# Tuning a nanobody against a Mytilus temptin-like protein

The starting design is a nanobody (VHH) that sits against a temptin-like protein from Mytilus, using all three CDRs and a little framework. Every structure here is computed, and every verdict on binding is a prediction from a modelled interface, not a measurement.

Target: MWTYSLVIVLNIQIYSCKPSYRDYIPNGYIVPNPCFSPGVWDAVGHYNPVHHTLIKNQFGVDYGSEARWSHGLCRMDSDRDNKTNGEELGDPNCDWFTGEIPTVKPIGHPGICEPVGSPWCIREQGFTCNDLENSANLKP

Starting nanobody: QVQLVETGGGLVQPGGSLRLSCTASGFFSSRPIMTWYRQAPGKQRELVAVIYRNERNINYTDSVRGRFTISRDNTKNMVYLQMNSLKPEDTAVYYCNVFPRRSWGQGTQVTVSS

Modelled complex:
């Protein structure tokens, strides 16, 4: 009876820690902001760097469809800038899983075509950094 | 430059239906993210619906989910909002937008009143 109480308390402590969305992708806390260096983009699946707005970027949509950091998601080029999501998030070999420290630093944002405003990325996503800044000022 | 023309608004009774249309011109993206916003008197413009590049990916604000349907016709550069089971709270000017561009049309007035 007494040993149950100790095990329950330890398990309760583990369950009360709710990991953020960023814990389930490689380098989720240090994704570079493509529009402001040296800033980060915490809301990786959204067009707002801080807030989880109703509008998701394509990485956010693809993550929702895959439900996890899968080999499929890792090999996609969600923002269509000719880098896979894995290459951008520092998992180029798609062998990272939750809880590991990634061995490669991120080189880009998987949901924002880079360079933002380039002729290719204007064709693919159709915006500039000024467009994103104004969108960030709109309330969800 | 992006130019937007919204049509199809009007006066309807509660429970009625309207279909809004949006023609977008002047942009070069082949499959942009298209949105509908609305602005009621004295309120800020709010997002209503979004349709992504893959037109099966769609989202709605909670107050319209199940009543409104967004769709698109990429061959005509048109976006639609089918509004069913309309409520007085849906009264607003409705705007379409090529997200996240800054260009806005004049919008189309929807009034739901008995």
């Amino acid at each position: 009876m007494w040993t149950y109480s100790l095990v329950i308390v330890l398990n309760i402590q583990i369950y009360s820690c709710k990991p953020s969305y960023r814990d389930y992708i490689p380098n989720g806390y240090i994704v570079p902001n493509p529009c402001f260096s040296p800033g980060v983009w915490d809301a990786v699946g959204h067009y707002n760097p801080v807030h989880h707005t109703l509008i998701k970027n394509q990485f956010g949509v693809d993550y929702g469809s895959e439900a996890r950091w899968s080999h499929g998601l890792c090999r996609m080029d969600s923002d269509r800038d000719n880098k896979t999501n894995g290459e951008e998030l520092g998992d180029p070999n798609c062998d990272w899983f939750t809880g590991e420290i990634p061995t490669v630093k991120p080189i880009g944002h998987p949901g924002i075509c880079e360079p933002v405003g380039s002729p290719w990325c204007i064709r693919e996503q159709g915006f500039t950094c000024n467009d994103l800044e104004n969108s960030a000022n709109l309330k969800p | 430059q992006v130019q937007l023309v919204e049509t199809g608004g009007g006066l309807v009774q509660p429970g009625g239906s309207l279909r809004l249309s949006c023609t977008a011109s002047g942009f070069f993206s082949s499959r942009p993210i298209m949105t509908w916003y609305r602005q009621a008197p004295g309120k800020q413009r709010e997002l209503v619906a979004v349709i992504y590049r893959n037109e099966r990916n769609i989202n709605y604000t909670d107050s319209v989910r199940g009543r409104f349907t967004i769709s698109r016709d990429n061959t005509k550069n048109m976006v639609y909002l089918q509004m069913n089971s309309l409520k007085p709270e849906d009264t607003a000017v409705y705007y379409c937008n090529v997200f996240p561009r800054r260009s806005w049309g004049q919008g189309t007035q929807v009034t739901v009143s008995s």

Numbering runs sequentially along each chain. The binder's Ile33, Leu47, Val50 and Phe99 cover a hydrophobic patch formed by target Tyr47, Leu54 and Ile55. CDR2 lies against target Lys56 and Val61, while CDR3 reaches toward Phe127 and Asn134. Each design is built on and compared with the best so far, the template.

## CDR1 and the CDR3 contacts

P32R replaces a CDR1 proline that has no steady target contact. The predicted verdict is an equivalent binder, so the template stays. Arg32 packs on target Gln125 and hydrogen-bonds to its backbone, and binder Arg31 gains a salt bridge to Glu124. However, the pose shifts and binder Asn59 and Arg101 lose contacts, so the gains and losses may cancel.

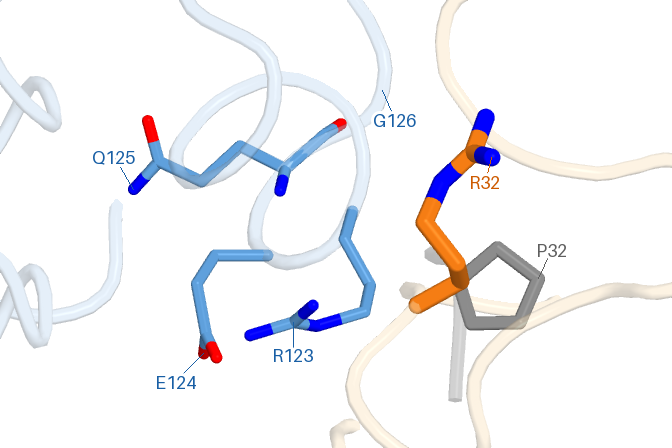
P32R near target Glu124 and Gln125, with the old side chain gray, the new one orange and target residues blue. Dashes in these pictures mark polar contacts in a single prediction; some don't hold up in repeat predictions, and the text doesn't count them.

F99L/P100G changes Phe99, which packs on target Tyr47 and Ile55, and Pro100, which touches Phe127 and Asp131. Predicted affinity falls sharply, and no reliable pose emerges. A smaller hydrophobe and a floppier loop could both contribute.

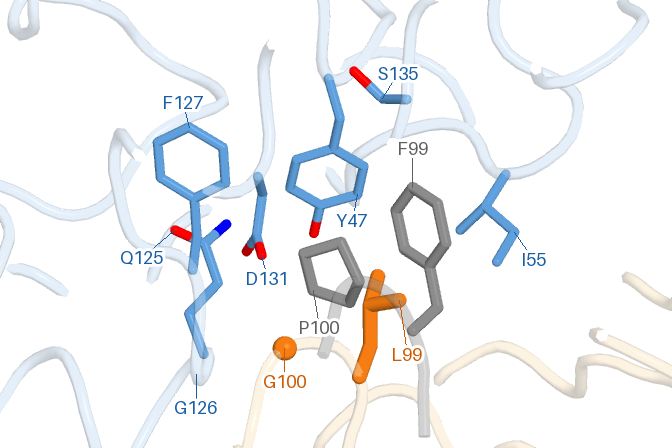
F99L/P100G with target Tyr47, Ile55, Phe127 and Asp131.

F28D/P32R/P100F alters the same Pro100 along with two CDR1 residues lacking steady contacts. Grafting these on improves the modelled grip, making this the template. Phe100 adds target Tyr47 and Leu132 to proline's partners, Arg32 engages Gln125, and Asp28 makes no steady contact. In the shifted pose, binder Arg31 pairs with Glu124 and Asn57 hydrogen-bonds to Gln58. Extra hydrophobic burial may help, but no single substitution can take the credit.

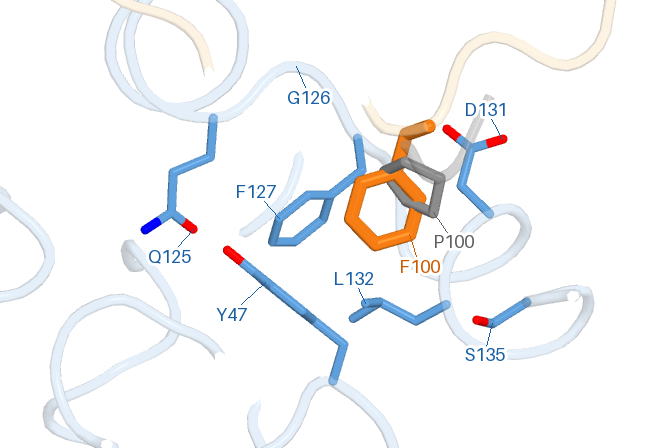
P100F with target Tyr47, Phe127, Asp131 and Leu132.

F99Q/F100M/R102L replaces both CDR3 phenylalanines, which share target Tyr47, and the arginine holding the backbone of Asn134. It is expected to lower affinity greatly, and the model cannot place the binder with confidence. Putting a polar amide on a hydrophobic patch is one suspect among the three changes.

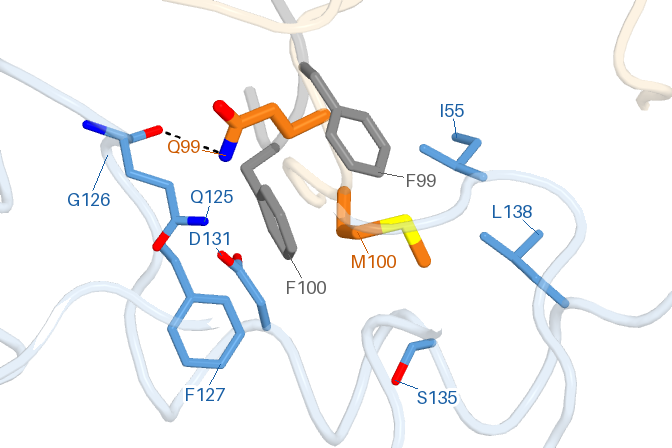
F99Q and F100M with target Ile55, Phe127 and Asp131.

## The CDR2 face around target Lys56 and Val61

Y52L/F99Y changes Tyr52, which hydrogen-bonds to the target's Lys56 backbone and packs on Val61, and Phe99, which touches Tyr47, Ile55 and Asn137. The model suggests this severely hinders recognition, with no dependable pose. One site loses a hydroxyl and ring while the other gains a hydroxyl, and this design cannot separate the effects.

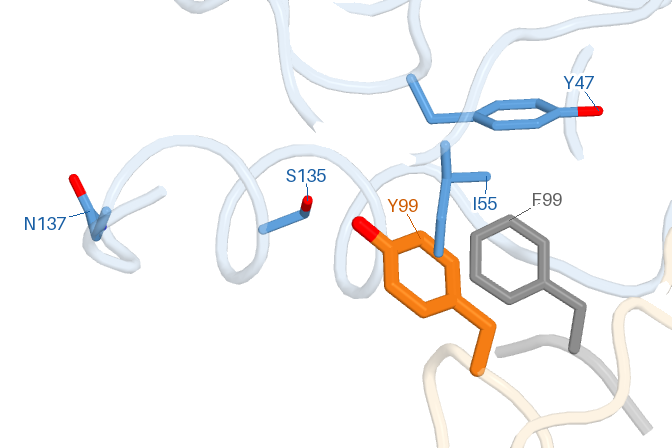
F99Y with target Tyr47, Ile55 and Asn137.

Next is N57D, at an asparagine that hydrogen-bonds to target Gln58 and packs on Val61. The prediction is an improved binder, which becomes the template. Asp57 keeps both contacts. A carboxylate may accept the hydrogen bond more strongly, but it also sits near the like-charged target Asp62, so the contacts do not clearly explain the gain.

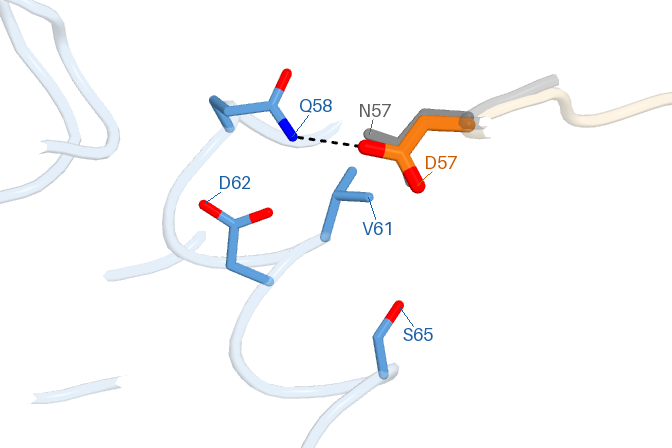
N57D with target Gln58, Val61 and Asp62.

Y52L, now alone, replaces the tyrosine that touches target Lys56 and Val61. Computed affinity drops steeply, and no convincing pose is found. This substitution is thus damaging by itself, probably because leucine offers neither tyrosine's shape nor its hydrogen-bonding group.

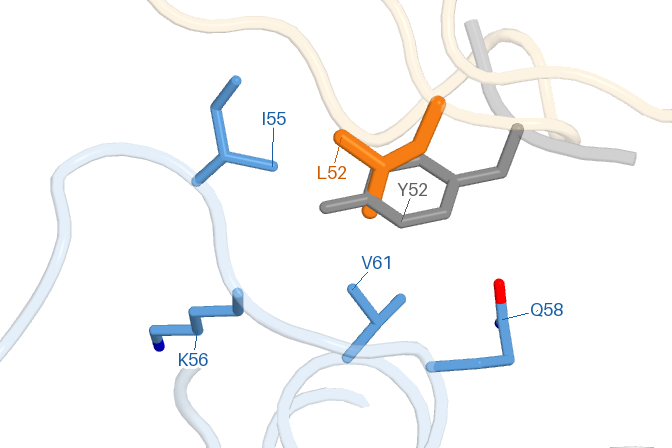
Y52L with target Ile55, Lys56 and Val61.

## The flanks of the interface

S29F changes a CDR1 serine with no steady target contact. Adding it tightens the predicted grip, and it joins the template. Phe29 makes no steady contact either, but binder Arg31 now packs on target Arg123 and Glu124, and Arg32 trades its packing on Gln125 for a hydrogen bond to the Ile122 backbone. The benefit looks indirect, perhaps through how the loop is held.

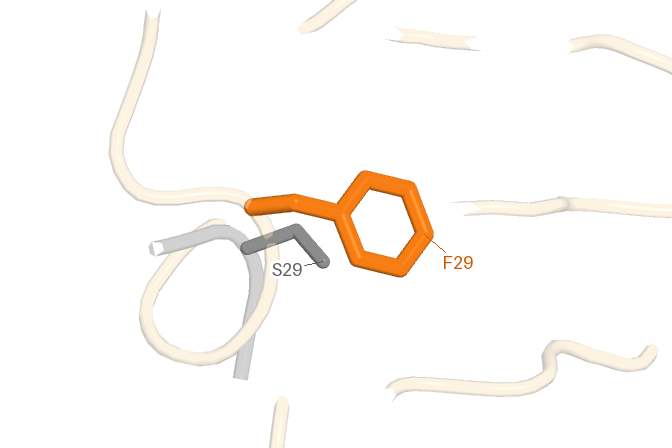
S29F, with no target residue close enough to draw.

D57N/F100P restores two starting residues. Asp57 touches target Gln58 and Val61, while Phe100 spreads over Tyr47, Phe127, Asp131, Leu132 and Ser135. The pair is expected to raise affinity and is carried forward. Asn57 keeps only Val61 and Pro100 only Phe127, but binder Phe99 gains Leu132 and Arg102 hydrogen-bonds to the Asn134 backbone. Proline may let its neighbours settle better, and the possible repulsion with Asp62 is gone. Either could matter, and a substitution's value seems to depend on its background.

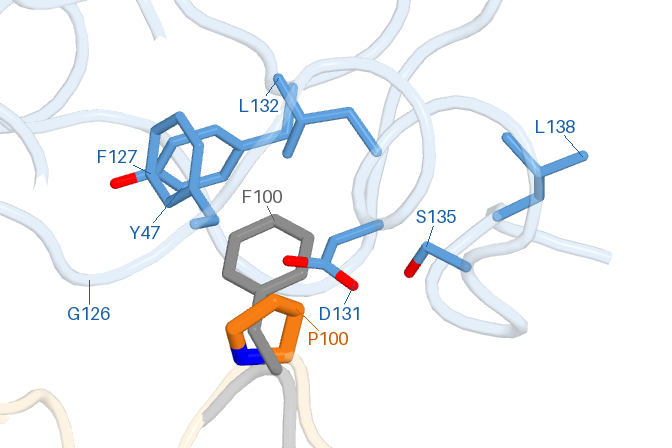
F100P with target Tyr47, Phe127, Asp131 and Leu132.

## The centre, around target Tyr47 and Ile55

Y52W puts a larger ring at the binder position touching target Lys56 and Val61. The model suggests recognition suffers badly. Trp52 keeps the backbone hydrogen bond and adds packing on Ile55 and Lys56, yet binder Arg32 and Arg53 lose their hydrogen bonds to the backbone of Ile122 through Glu124. Although other bonds form, the extra bulk may disturb the fit along that helix.

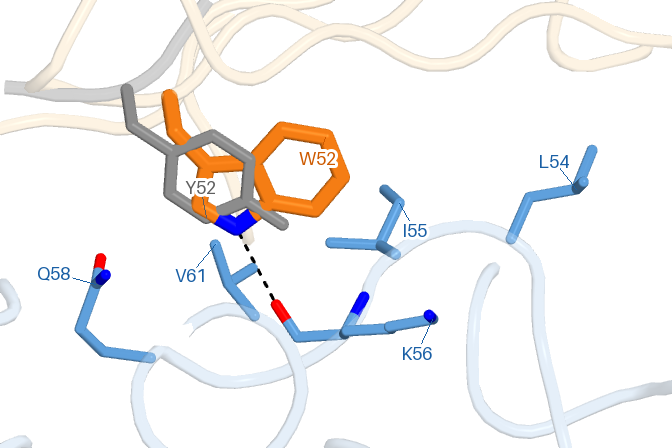
Y52W with target Ile55, Lys56 and Val61.

R31K/Y52F/R53S changes the same tyrosine and both arginines that form salt bridges with target Glu124. The predicted verdict is a heavily impaired binder. The pose is different: Lys31 meets target Thr128 and Asn130, Phe52 packs on Tyr47 and Gly126, and Ser53 bonds to the Gly126 backbone. Changing several anchors together probably leaves too little to hold the original orientation.

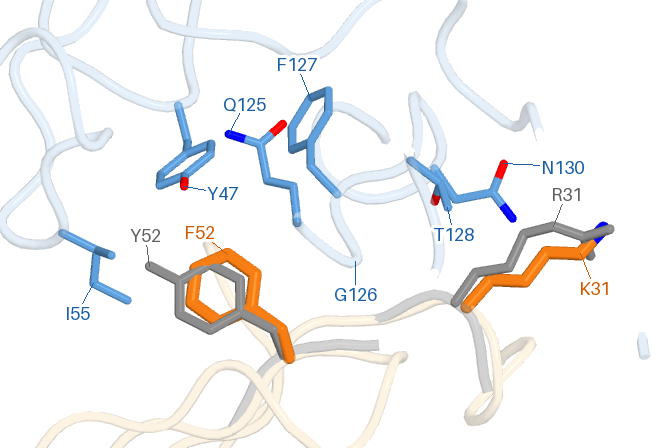
Y52F and R31K, with the old binder laid onto the new pose, near target Tyr47, Gly126, Thr128 and Asn130.

F99V acts on a ring that now touches target Tyr47, Ile55, Phe127, Leu132 and Asn137. Predicted affinity falls a long way. Valine reaches only Tyr47 and Ile55, the pose shifts, and binder Ile33 loses Ile55. Phenylalanine seems to bridge two stretches of the target, which a short hydrophobe cannot do.

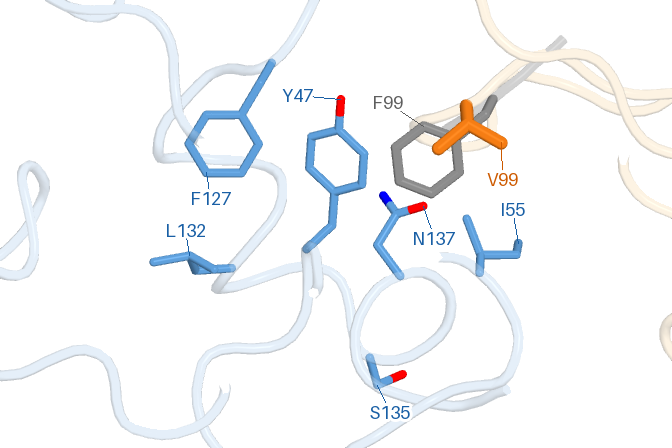
F99V with target Tyr47, Ile55, Phe127 and Leu132.

F99Y/P100R changes that same ring and the proline resting on target Phe127. Grafting the pair on greatly loosens the modelled grip, leaving no trustworthy pose. A hydroxyl and a charge may both be costly to bury here, though neither is tested alone.

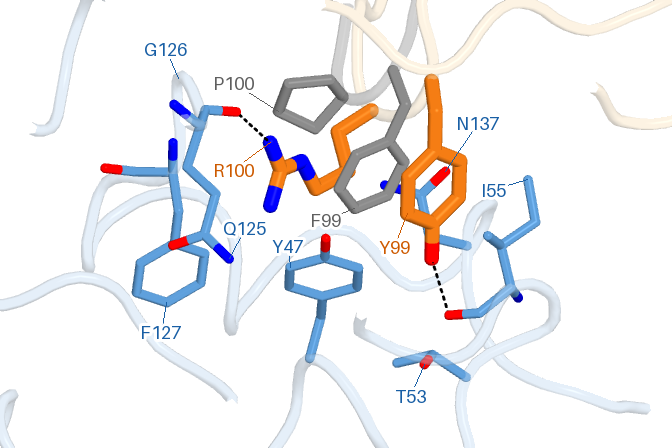
F99Y/P100R with target Tyr47, Ile55 and Phe127.

## CDR2 and its neighbours

Y52F/N57Q/P100G alters the two binder residues on target Val61, including the one bonded to Lys56, plus the proline on Phe127. It is expected to reduce affinity drastically, and the binder finds no well-defined placement. The missing hydroxyl, longer amide and looser CDR3 are all possible causes.

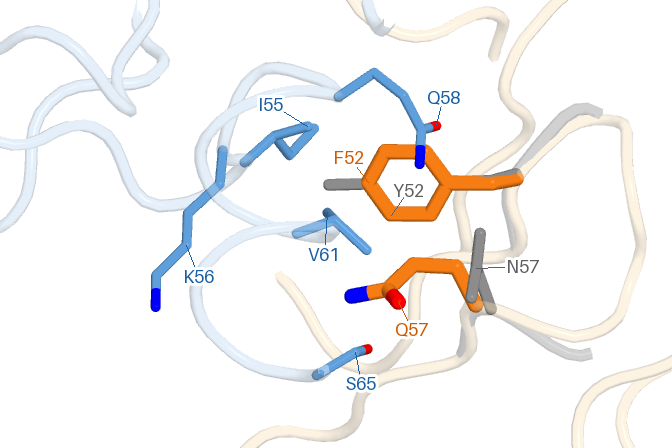
Y52F and N57Q, laid onto the earlier design's pose, near target Lys56, Gln58 and Val61.

D28T/Y52Q/N57D changes Asp28, which only grazes target Arg123, along with Tyr52 on Lys56 and Val61, and Asn57 on Val61. The model suggests much poorer recognition. Thr28 has no steady contact, while Gln52 and Asp57 preserve their predecessors' contacts. Binder Arg32, however, loses its bonds to the Ile122 and Arg123 backbone. As with tryptophan, keeping the Lys56 hydrogen bond is not enough, though the blame here may be shared.

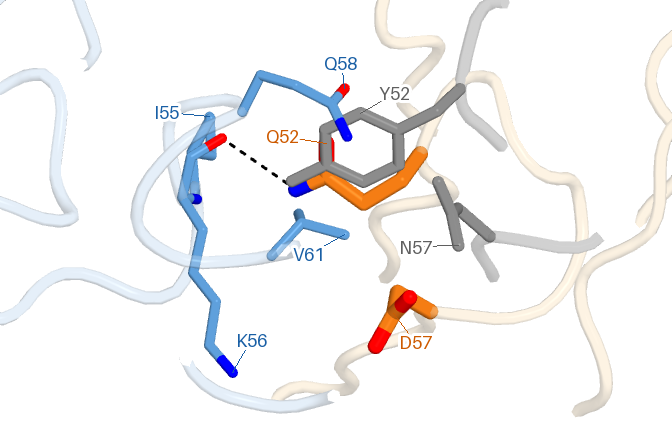
Y52Q and N57D with target Lys56, Gln58 and Val61.

R53P replaces an arginine that packs against the like-charged target Arg80 and holds Glu124 by a salt bridge and a backbone hydrogen bond. The prediction is an impaired binder, though less severely so than the preceding designs. Pro53 has no steady contact. The Glu124 interactions apparently outweigh any repulsion from Arg80, and proline may also strain the loop.

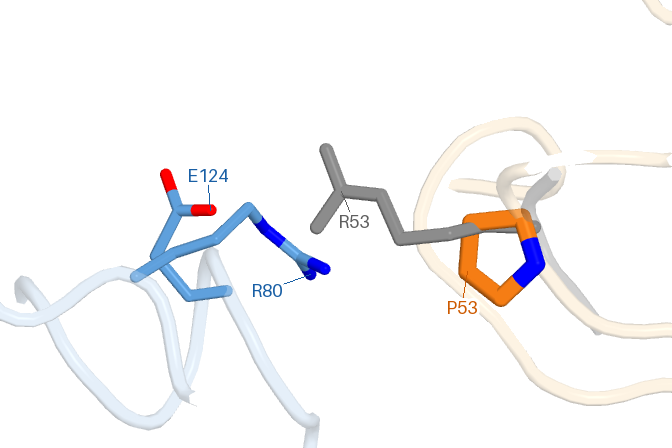
R53P with target Arg80 and Glu124.

## What the target asks of a binder

The best design is the template left by D57N/F100P, which differs from the start by F28D/S29F/P32R. Its predicted binding is far better than the start's, and its interface is modelled with confidence.

Final nanobody: QVQLVETGGGLVQPGGSLRLSCTASGFDFSRRIMTWYRQAPGKQRELVAVIYRNERNINYTDSVRGRFTISRDNTKNMVYLQMNSLKPEDTAVYYCNVFPRRSWGQGTQVTVSS

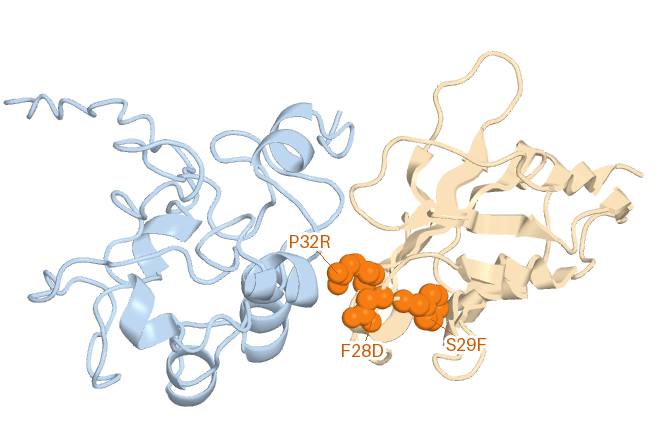
The whole final complex, with the target pale blue, the binder pale orange and side chains that differ from the start as orange spheres.

The predictions favor two aromatic anchors on the binder. Phe99 spans target Tyr47, Ile55, Phe127 and Leu132, flanked by the hydrophobic Ile33, Leu47 and Val50. Tyr52 combines a hydrogen bond to the Lys56 backbone with a suitably sized ring against Val61. Every design that changed either anchor fared far worse, although only F99V, Y52L and Y52W were tested alone.

Along the target's Ile122 to Gly126 stretch, the predictions favor arginines: binder Arg31 and Arg53 pair with Glu124, and Arg32 bonds to the backbone. Phe29 appears to help indirectly, while Asp28's own contribution is unresolved. Positions 57 and 100 allow some choice, with asparagine and proline the preferred pair in the final background.

Avoid shrinking Phe99, resizing Tyr52 or giving up the Glu124 salt bridges, and be wary of a substitution that gains local contacts while costing Arg32 its hold on the Ile122 and Arg123 backbone.